# A nanobody against a Succinimonas acetyltransferase

The target is ribosomal protein S18-alanine N-acetyltransferase from Succinimonas.

Target sequence: MHTVREFDFEKDQERFFNRIVWIENSCYRFPWARQVIQETLEPSPVRKCFLLLEDDSLSGISFYDTVLDEASLNKLSIIPERQGHGLGGILLREGMRILREKYGVARFFLDVRESNVPARRLYVSQGFTECGIRKNYYHAPQGYENAILMERIFPDEHDG

Starting nanobody, numbered sequentially along the chain: QVQLQESGGGLVQPGGSLRLSCAASGSISSGYTVGWYRQPPGKQREWVATITRSGGIVYADSVKGRFAISRDNAKNTVYLQMNDLKPEDTAVYYCNAYQGSGYSWGQGTQVTVSS

Co-folded model of the target and the binder:
């Protein structure tokens, strides 16, 4: 059973903060500091955070910056033992649905490593298209790697 | 390898103005989201303003109407114009960006508003 919902600081901080820190440390070689995570989860007109729950267990988290009708996906994490089971797609799709319905977002953006074919395929499957390149943006073993900029634009459907 | 450097802080009287700069170096030139934050003495760091990759802008209520964020892509610089400064604006100011590689905090630039 999967549930995706927005992080609610008052309801969720005490229950999930340490688990969110653990997810960050488990998924990234250079994780955000605990204080950065705390600041990011505090109420904000810009930052939005979504939880992916399997039953009552937190298995994933995503972070967006939102302004007006646009959002940038900054981070999407699934705990290592649950990766490869489609949960990233669920978290992404449902997060975008909530941002559209509750916050009026219509335009979504993200950056991805050029070599990250699985992630790029996921984003394409979710309706993202490439919209640009940041040359030599990411560190890589052989120097630097480009970032592919991607976007998903939801059309106005009332005209038709 | 994005490196952000804050500058432009200083001592100013109440009602005065300052313009802070957040200069980016490395391979990033445009289309990144930048937030300004501040840490008042003895308090936690708090969000001030954000400019997104497509130019969307939002401000914290405490600075709305007094501060203006802008970006000059040719100079790879984001500015925070601070007008009508008040003693409660005294803080170390930081710029921060997330562009897929995470966040990092620089040393900041001190703003002191005192008569």
């Amino acid at each position: 059973m999967h549930t995706v919902r927005e992080f609610d600081f008052e309801k969720d901080q005490e229950r999930f903060f340490n688990r969110i820190v653990w997810i960050e440390n488990s998924c990234y070689r250079f994780p955000w500091a605990r204080q950065v995570i705390q600041e990011t989860l505090e109420p904000s007109p810009v930052r939005k955070c979504f939880l992916l729950l399997e039953d009552d267990s937190l298995s994933g988290i995503s972070f967006y910056d939102t302004v007006l009708d646009e959002a940038s996906l900054n981070k999407l994490s699934i705990i290592p033992e649950r990766q490869g089971h489609g949960l990233g797609g669920i978290l992404l799709r449902e997060g975008m649905r909530i941002l559209r319905e509750k916050y009026g977002v219509a335009r979504f953006f993200l950056d991805v490593r050029e070599s990250n074919v699985p992630a790029r395929r996921l984003y394409v499957s979710q309706g993202f298209t490439e919209c640009g390149i940041r040359k030599n943006y990411y560190h890589a073993p052989q120097g630097y790697e480009n970032a592919i900029l991607m976007e998903r634009i939801f059309p106005d459907e009332h005209d038709g | 390898q994005v490196q952000l450097q804050e500058s432009g802080g200083g001592l100013v009287q109440p009602g005065g103005s300052l313009r802070l700069s957040c200069a980016a170096s490395g391979s990033i030139s445009s289309g990144y989201t930048v937030g300004w934050y501040r840490q008042p003495p003895g308090k936690q760091r708090e969000w001030v303003a954000t400019i997104t990759r497509s130019g969307g802008i939002v401000y914290a209520d405490s600075v709305k109407g007094r501060f203006a964020i802008s970006r000059d892509n040719a100079k790879n610089t984001v500015y925070l114009q601070m007008n009508d400064l008040k003693p409660e604006d005294t803080a170390v100011y930081y710029c921060n960006a997330y562009q897929g590689s995470g966040y990092s905090w620089g040393q900041g630039t001190q703003v002191t508003v005192s008569s």

All structures and binding effects here are model predictions, and experiments might show otherwise.

## The binder's CDR1 and its neighboring loops

Following Ser27→Asp + Ile57→Glu, the complex shows essentially unchanged predicted binding. In CDR1, position 27 trades a graze of the target's Asn136 and Tyr137 for one of Arg134. In CDR2, position 57 brushes the target's Leu68 instead of Val67. Neither new acid finds a salt bridge, which may explain the indifference. The starting design remains the parent, the sequence that receives the next edits.

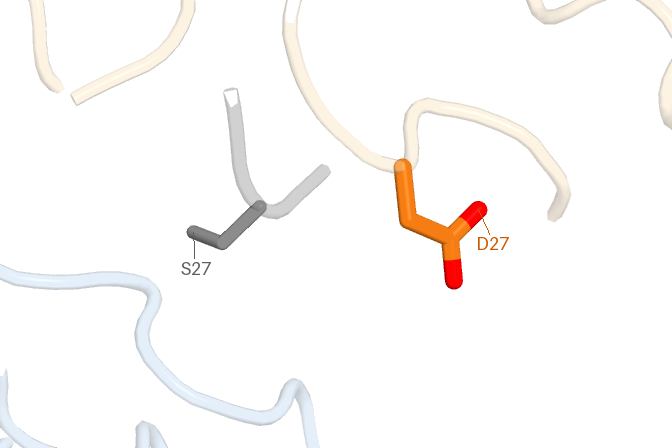
Ser27→Asp, with the old side chain in gray and the new in orange; target residues, blue in these close-ups, are too distant to appear. Throughout, dashed lines are the polar contacts of just the one model drawn; the text counts only contacts that most of the models share.

For Gly31→Leu + Gly100→Ser, the model expects binding to rise. Leu31 in CDR1 gives up glycine's backbone hydrogen bond to the target's Arg134 and makes no lasting contact. Ser100 in CDR3, however, turns a marginal position into one that rests against the target's Tyr138 and hydrogen-bonds through its backbone to Trp32. The binder's Tyr32 and Thr33 also gain hydrogen bonds to the target's Asp111 and Asp65, respectively. Replacing flexible glycines may steady both loops, though neither edit is tested alone. This mutant becomes the parent.

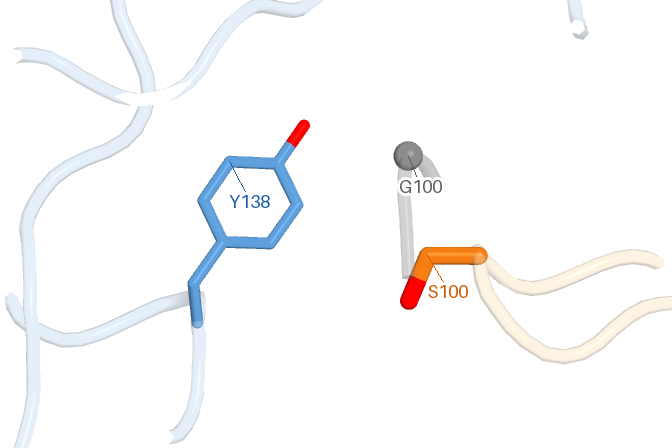
Gly100→Ser beside the target's Tyr138.

With Tyr32→Leu + Thr33→Ser, the binder is predicted to bind less readily. Leu32 still touches the target's Asp111 but cannot hydrogen-bond to it, and it loses tyrosine's contact with Tyr137. Ser33 keeps the hydrogen bond to the target's Asp65 but, lacking threonine's methyl group, no longer nestles against it. Both CDR1 edits thin the interface, and both are dropped.

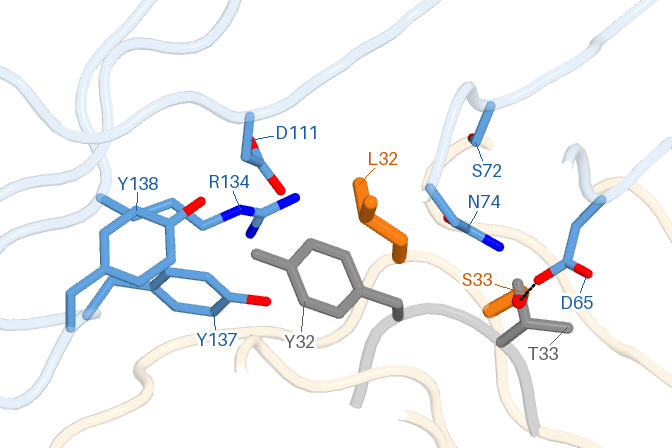
Tyr32→Leu + Thr33→Ser among target residues including Asp65, Asp111 and Tyr137.

Relative to the parent, Ser27→Tyr + Tyr98→Asp makes the modelled interaction much weaker. Tyr27 gains contacts with the target's Asn136 and Tyr144. In CDR3, though, Tyr98 had lain against the target's Trp32 and Asn74, hydrogen-bonding to the Asn74 backbone. Asp98 instead forms a salt bridge with the target's Arg134 while sitting near the like-charged Asp111. That is probably poor compensation for the ring, and the parent stays.

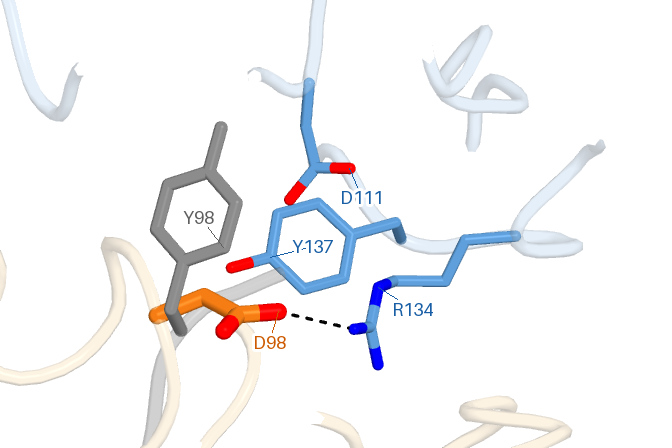
Tyr98→Asp with the target's Asp111, Arg134 and Tyr137.

## CDR2 and the tip of CDR3

The predicted verdict on Ser54→Thr + Ser101→Ala is a gain. Thr54 in CDR2 preserves serine's hydrogen bond to the target's Glu70, while Ala101 in CDR3 skims Val36 as well as Trp32. Elsewhere, the binder's Ser30 settles against the target's Arg134, and its Tyr32 against Ser72. The direct changes are too subtle to explain the result clearly. Both edits join the parent.

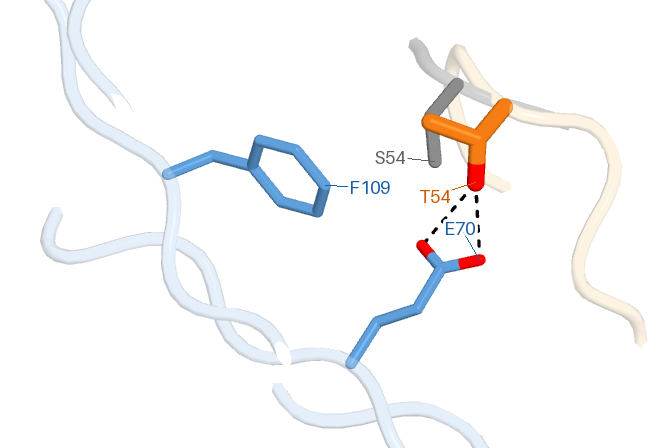
Ser54→Thr with the target's Glu70 and Phe109.

When you put Ile57→Phe + Gly102→Arg into the binder, predicted affinity falls sharply. Phe57 remains as peripheral to the target's Val67 and Leu68 as isoleucine was. Arg102 merely brushes the target's Trp32, and the binder's Tyr98 loses its contact with that tryptophan. A long side chain may disturb a CDR3 turn that suits glycine. Neither edit is kept.

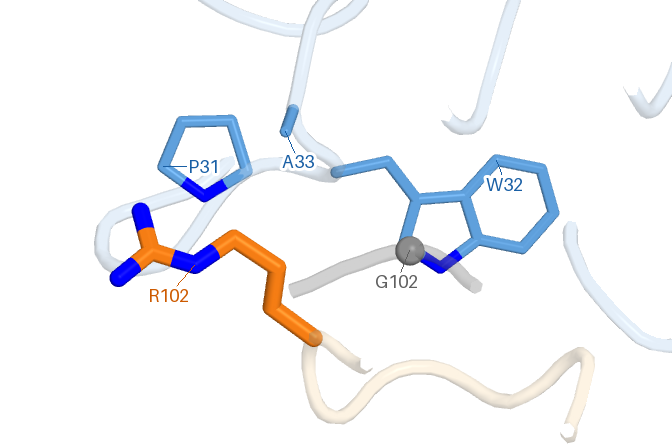
Gly102→Arg near the target's Pro31, Trp32 and Ala33.

## Binder position 30 and the target's Arg134

Following Ser30→Trp + Gly102→Asn, the complex shows greatly impaired predicted binding. Ser30 had touched the target's Arg134 and Tyr137; Trp30 keeps only Arg134, adding a backbone hydrogen bond to it. Asn102 has no stable contact, the binder shifts, and its Tyr98 again leaves the target's Trp32. That repeated loss points toward position 102, although the bulky tryptophan may contribute. The parent is retained.

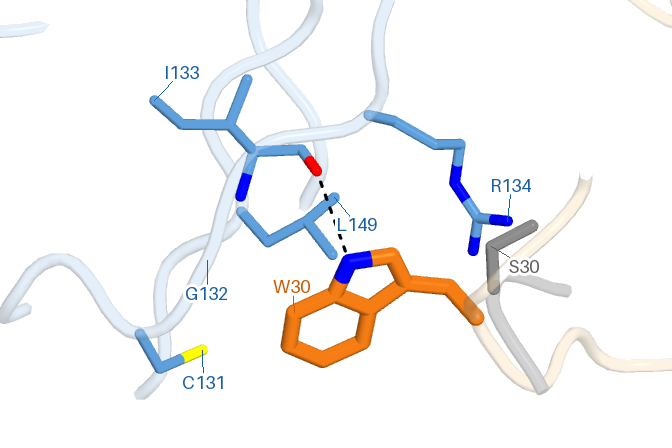
Ser30→Trp with target residues including Ile133, Arg134 and Leu149.

For Ser30→Asp + Thr50→Met, the model expects binding to fall steeply. Asp30 gains a salt bridge and a backbone hydrogen bond to the target's Arg134, and Met50 in CDR2 touches Val46 as threonine did. Yet the binder's Thr33 loses the target's Asp65, and its Arg53 loses a salt bridge to Asp111. The new charge pair seems to come at the expense of established contacts, so the mutant is set aside.

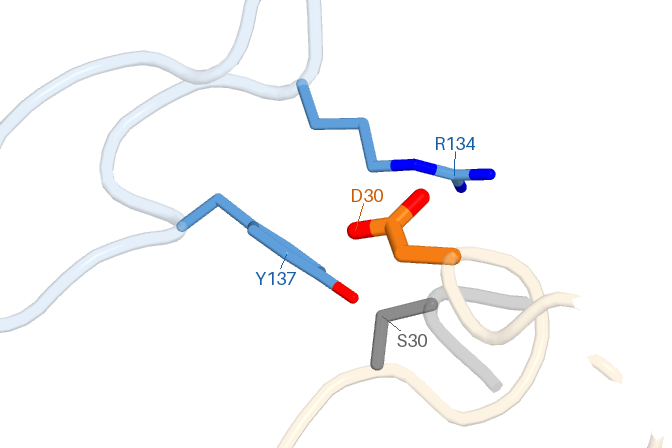
Ser30→Asp with the target's Arg134 and Tyr137.

With Ser30→Arg + Ile57→Glu, the binder is expected to bind less readily. Arg30 lies against the target's Arg134, bringing positive charges together, and the binder's Thr33 loses its hydrogen bond to the target's Asp65. Glu57 only grazes the target's Leu68. Since Glu57 appeared in a neutral mutant of an earlier parent, Arg30 is the likelier cause. The parent keeps Ser30 and Ile57.

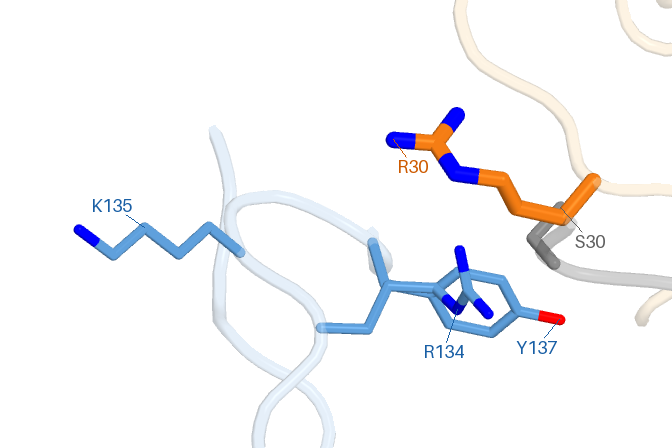
Ser30→Arg near the target's Arg134, Lys135 and Tyr137.

## CDR3 and binder position 32

Relative to the parent, Thr50→Tyr + Ser100→Trp makes the predicted interaction weaker. Trp100 retains the backbone hydrogen bond to the target's Trp32, adds a bond to the Tyr137 backbone, and spreads across Phe30, Tyr137, Tyr138 and His139. Tyr50 touches the target's Val46 as threonine did, but the binder's framework Trp47 loses that valine. Crowding at position 50 may outweigh the added contacts. Both edits are discarded.

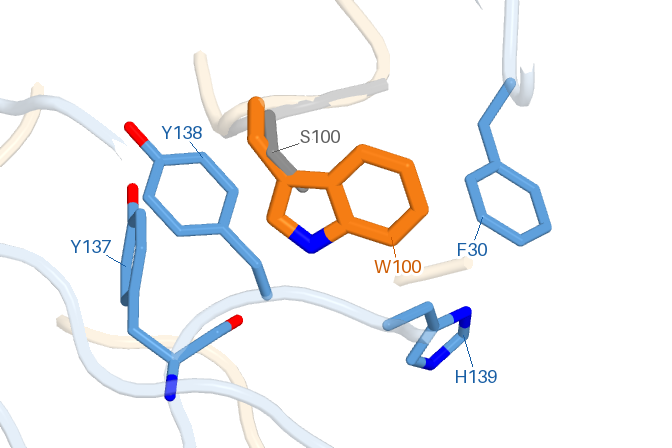
Ser100→Trp among the target's Phe30, Tyr137, Tyr138 and His139.

The modelled verdict on Tyr32→Arg + Tyr103→Gly is a loss. Arg32 forms a salt bridge with the target's Asp111, replacing tyrosine's contacts with Glu70, Ser72 and Phe109 in this parent. Gly103 gives up a ring that lay against the target's Arg47 and hydrogen-bonded to Asp65, and the binder's Ser100 also loses its contacts. The salt bridge apparently cannot make up for the missing tyrosines, and the parent stands.

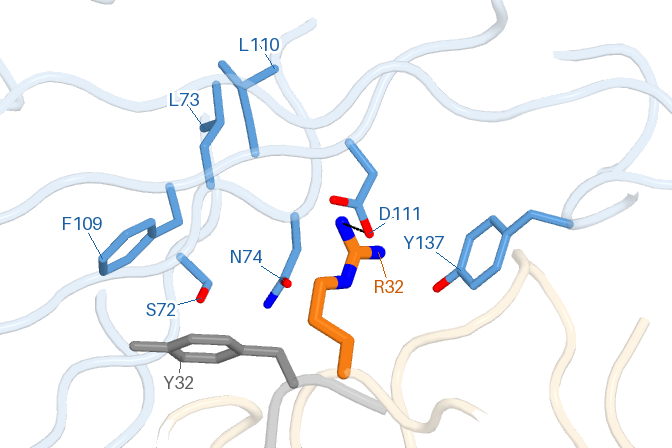
Tyr32→Arg with target residues including Ser72, Phe109 and Asp111.

When you put Ser29→Leu + Tyr98→Arg into the binder, predicted affinity drops sharply. In the parent, Ser29 in CDR1 hydrogen-bonds through its backbone to the target's Arg134, and Tyr98 engages Trp32 and Asn74. The model cannot place the mutant reliably, so its contacts offer no explanation. The result does echo the earlier replacement of Tyr98, and the edits are dropped.

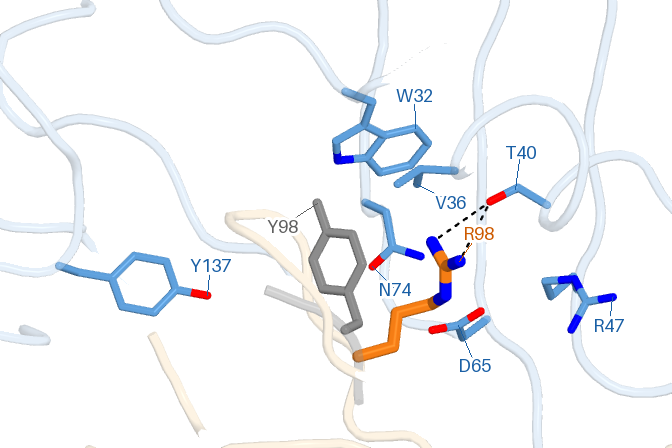
Tyr98→Arg with target residues including Trp32, Arg47 and Asn74.

Following Tyr32→Leu + Ser100→Arg, the complex shows severely impaired predicted binding. Leu32 abandons the target's Glu70, Ser72 and Phe109 and only skims Arg134 and Tyr137. Arg100 loses the backbone hydrogen bond to the target's Trp32 and the contact with Tyr138. The binder changes position and its Thr33 leaves the target's Asp65, suggesting that CDR1 and CDR3 have loosened together. The parent is unchanged.

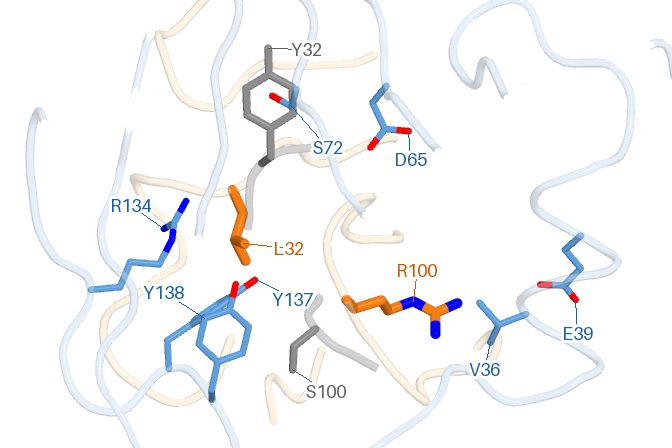
Tyr32→Leu + Ser100→Arg with target residues including Ser72, Arg134, Tyr137 and Tyr138.

For Tyr32→Phe + Tyr103→Glu, the model expects a large fall in binding. Without a hydroxyl, Phe32 cannot hydrogen-bond to the target's Glu70, and it lies against Arg134 and Tyr137 instead. Glu103 loses the target's Arg47 and Asp65, plausibly repelled by the aspartate, and the binder docks differently. The cost cannot be assigned to either edit alone, and both tyrosines stay.

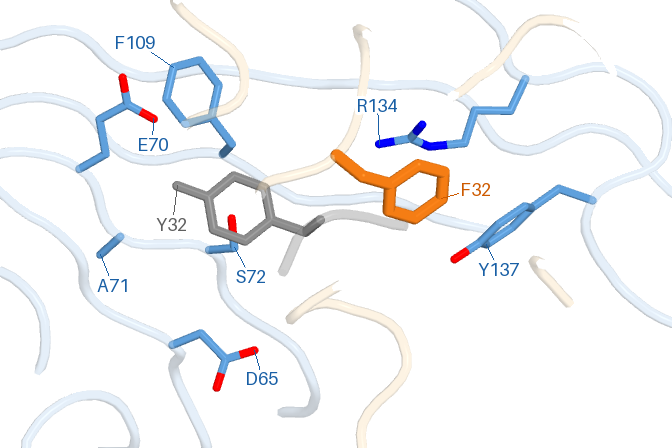
Tyr32→Phe with target residues including Glu70, Arg134 and Tyr137.

## The target's acidic turn at Asp69 and Glu70

With Thr52→Ser + Gly56→Arg, the binder is predicted to bind more readily. In CDR2, Ser52 preserves threonine's contact with the target's Val67 and hydrogen bond to Glu70. Gly56 had hardly reached this surface, whereas Arg56 lies along the target's Val67 and Glu70 and forms a salt bridge with Asp69, despite the nearby Arg107. The binder's Arg53 also gains the target's Ser72 and Phe109. Arginine's reach and charge are the likely benefit, though the edits are not separated. This mutant becomes the parent.

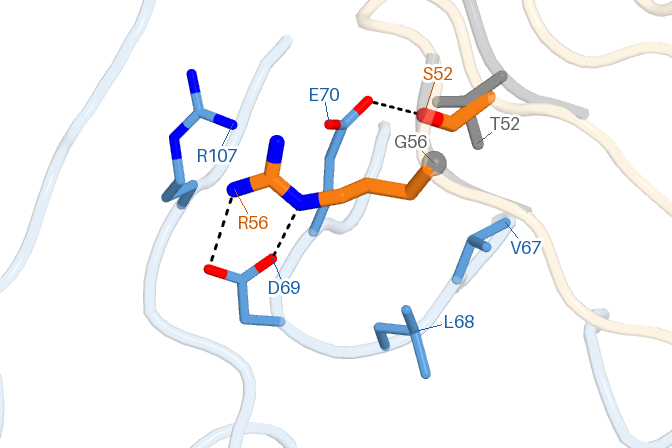
Thr52→Ser + Gly56→Arg with the target's Val67, Leu68, Asp69, Glu70 and Arg107.

## Around the target's Tyr137, Val67 and Asp65

Relative to the parent, Ile28→Asp + Val58→Ala leaves the modelled interaction about as strong. Asp28 in CDR1 only brushes the target's Tyr137, where isoleucine had rested. Ala58 in CDR2 gives up most of valine's contact with the target's Val67 and Leu68. These hydrophobic contacts appear to contribute little, but removing them brings no advantage, so the parent stays.

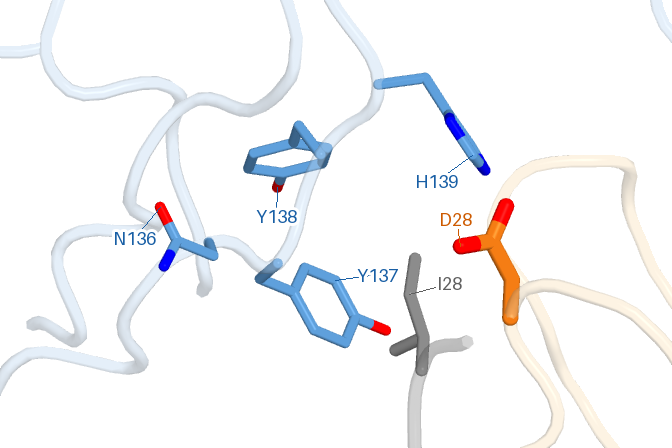
Ile28→Asp near the target's Asn136, Tyr137, Tyr138 and His139.

The predicted verdict on Tyr32→Glu + Ser100→Glu is neutral. In this parent, Tyr32 hydrogen-bonds to the target's Asp111 and Arg134, and Ser100 contacts Tyr137. Glu32 forms a salt bridge with the target's Arg134 and a hydrogen bond to Tyr137, but sits near the like-charged Asp111. Glu100 gains a salt bridge with the target's Arg113 and hydrogen bonds to His139 and Trp32. The new polar contacts may just balance the repulsion and lost ring. The parent is kept.

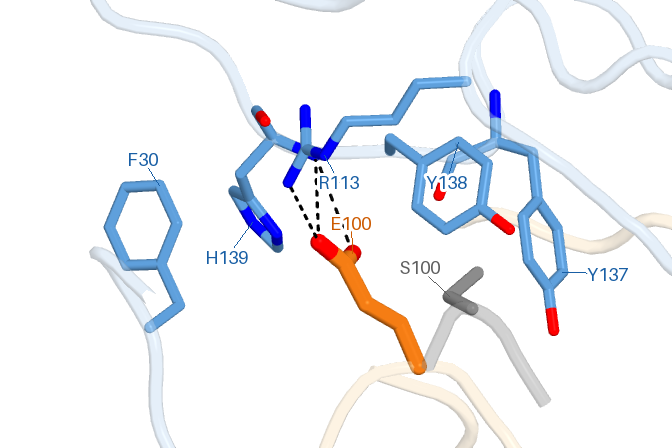
Ser100→Glu with target residues including Arg113, Tyr138 and His139.

When you put Thr54→Met + Tyr103→Val into the binder, predicted affinity falls. Met54 still touches the target's Glu70 and Phe109, but can hydrogen-bond to Glu70 only through its backbone. Val103 reaches only the target's Val36, forfeiting tyrosine's contacts with Trp32 and Arg47 and hydrogen bonds to Asp65 and Asn74. The binder's Tyr98 also loses its hydrogen bond to the target's Asn74. Losing Tyr103 is probably the greater cost, and neither edit is kept.

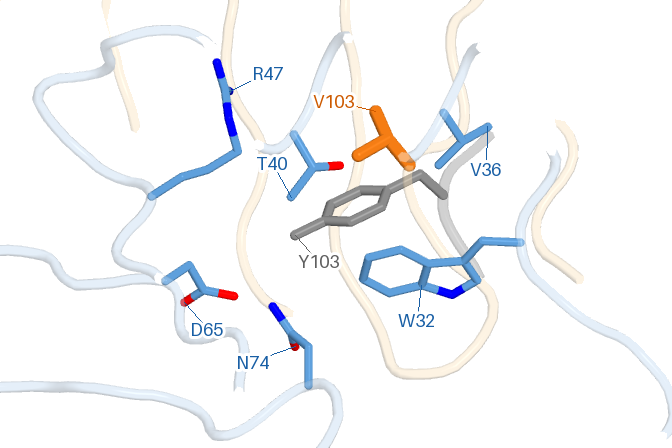
Tyr103→Val with target residues including Trp32, Val36, Arg47, Asp65 and Asn74.

## What the target wants from a binder

The best design carries Gly31→Leu + Thr52→Ser + Ser54→Thr + Gly56→Arg + Gly100→Ser + Ser101→Ala. It is predicted to bind far better than the start, with a confidently modelled interface.

Final sequence: QVQLQESGGGLVQPGGSLRLSCAASGSISSLYTVGWYRQPPGKQREWVATISRTGRIVYADSVKGRFAISRDNAKNTVYLQMNDLKPEDTAVYYCNAYQSAGYSWGQGTQVTVSS

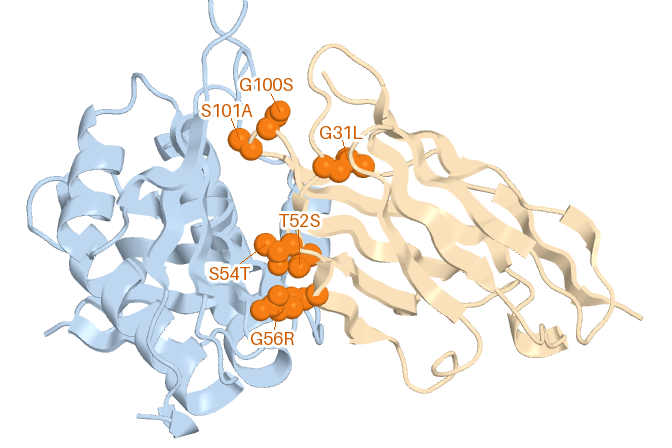
The final complex, with the target pale blue, the binder pale orange and side chains that differ from the start as orange spheres.

The predictions favor tyrosines at binder positions 98 and 103, offering rings to the target's Trp32 and hydroxyls to the region around Asp65 and Asn74. Position 32 seems to need a side chain that can hydrogen-bond near the target's Asp111 and Arg134. Tyrosine serves well, and only glutamate, paired with Glu100, matches it.

In CDR2, they favor small hydroxyl-bearing residues at 52 and 54 for the target's Glu70, with Arg53 and Arg56 pairing with its Asp111 and Asp69. The binder's Trp47 and Thr50 cover the target's Val46, and Thr33 rests against Asp65. Serine at binder position 100 and alanine at 101 supply backbone hydrogen bonds in the final model.

The predictions argue against replacing the binder's Tyr98, Tyr103 or Gly102, enlarging Thr50, or putting bulk or charge at position 30, although all of these are tested only in pairs. They favor new salt bridges and larger side chains only where the existing interface survives largely intact.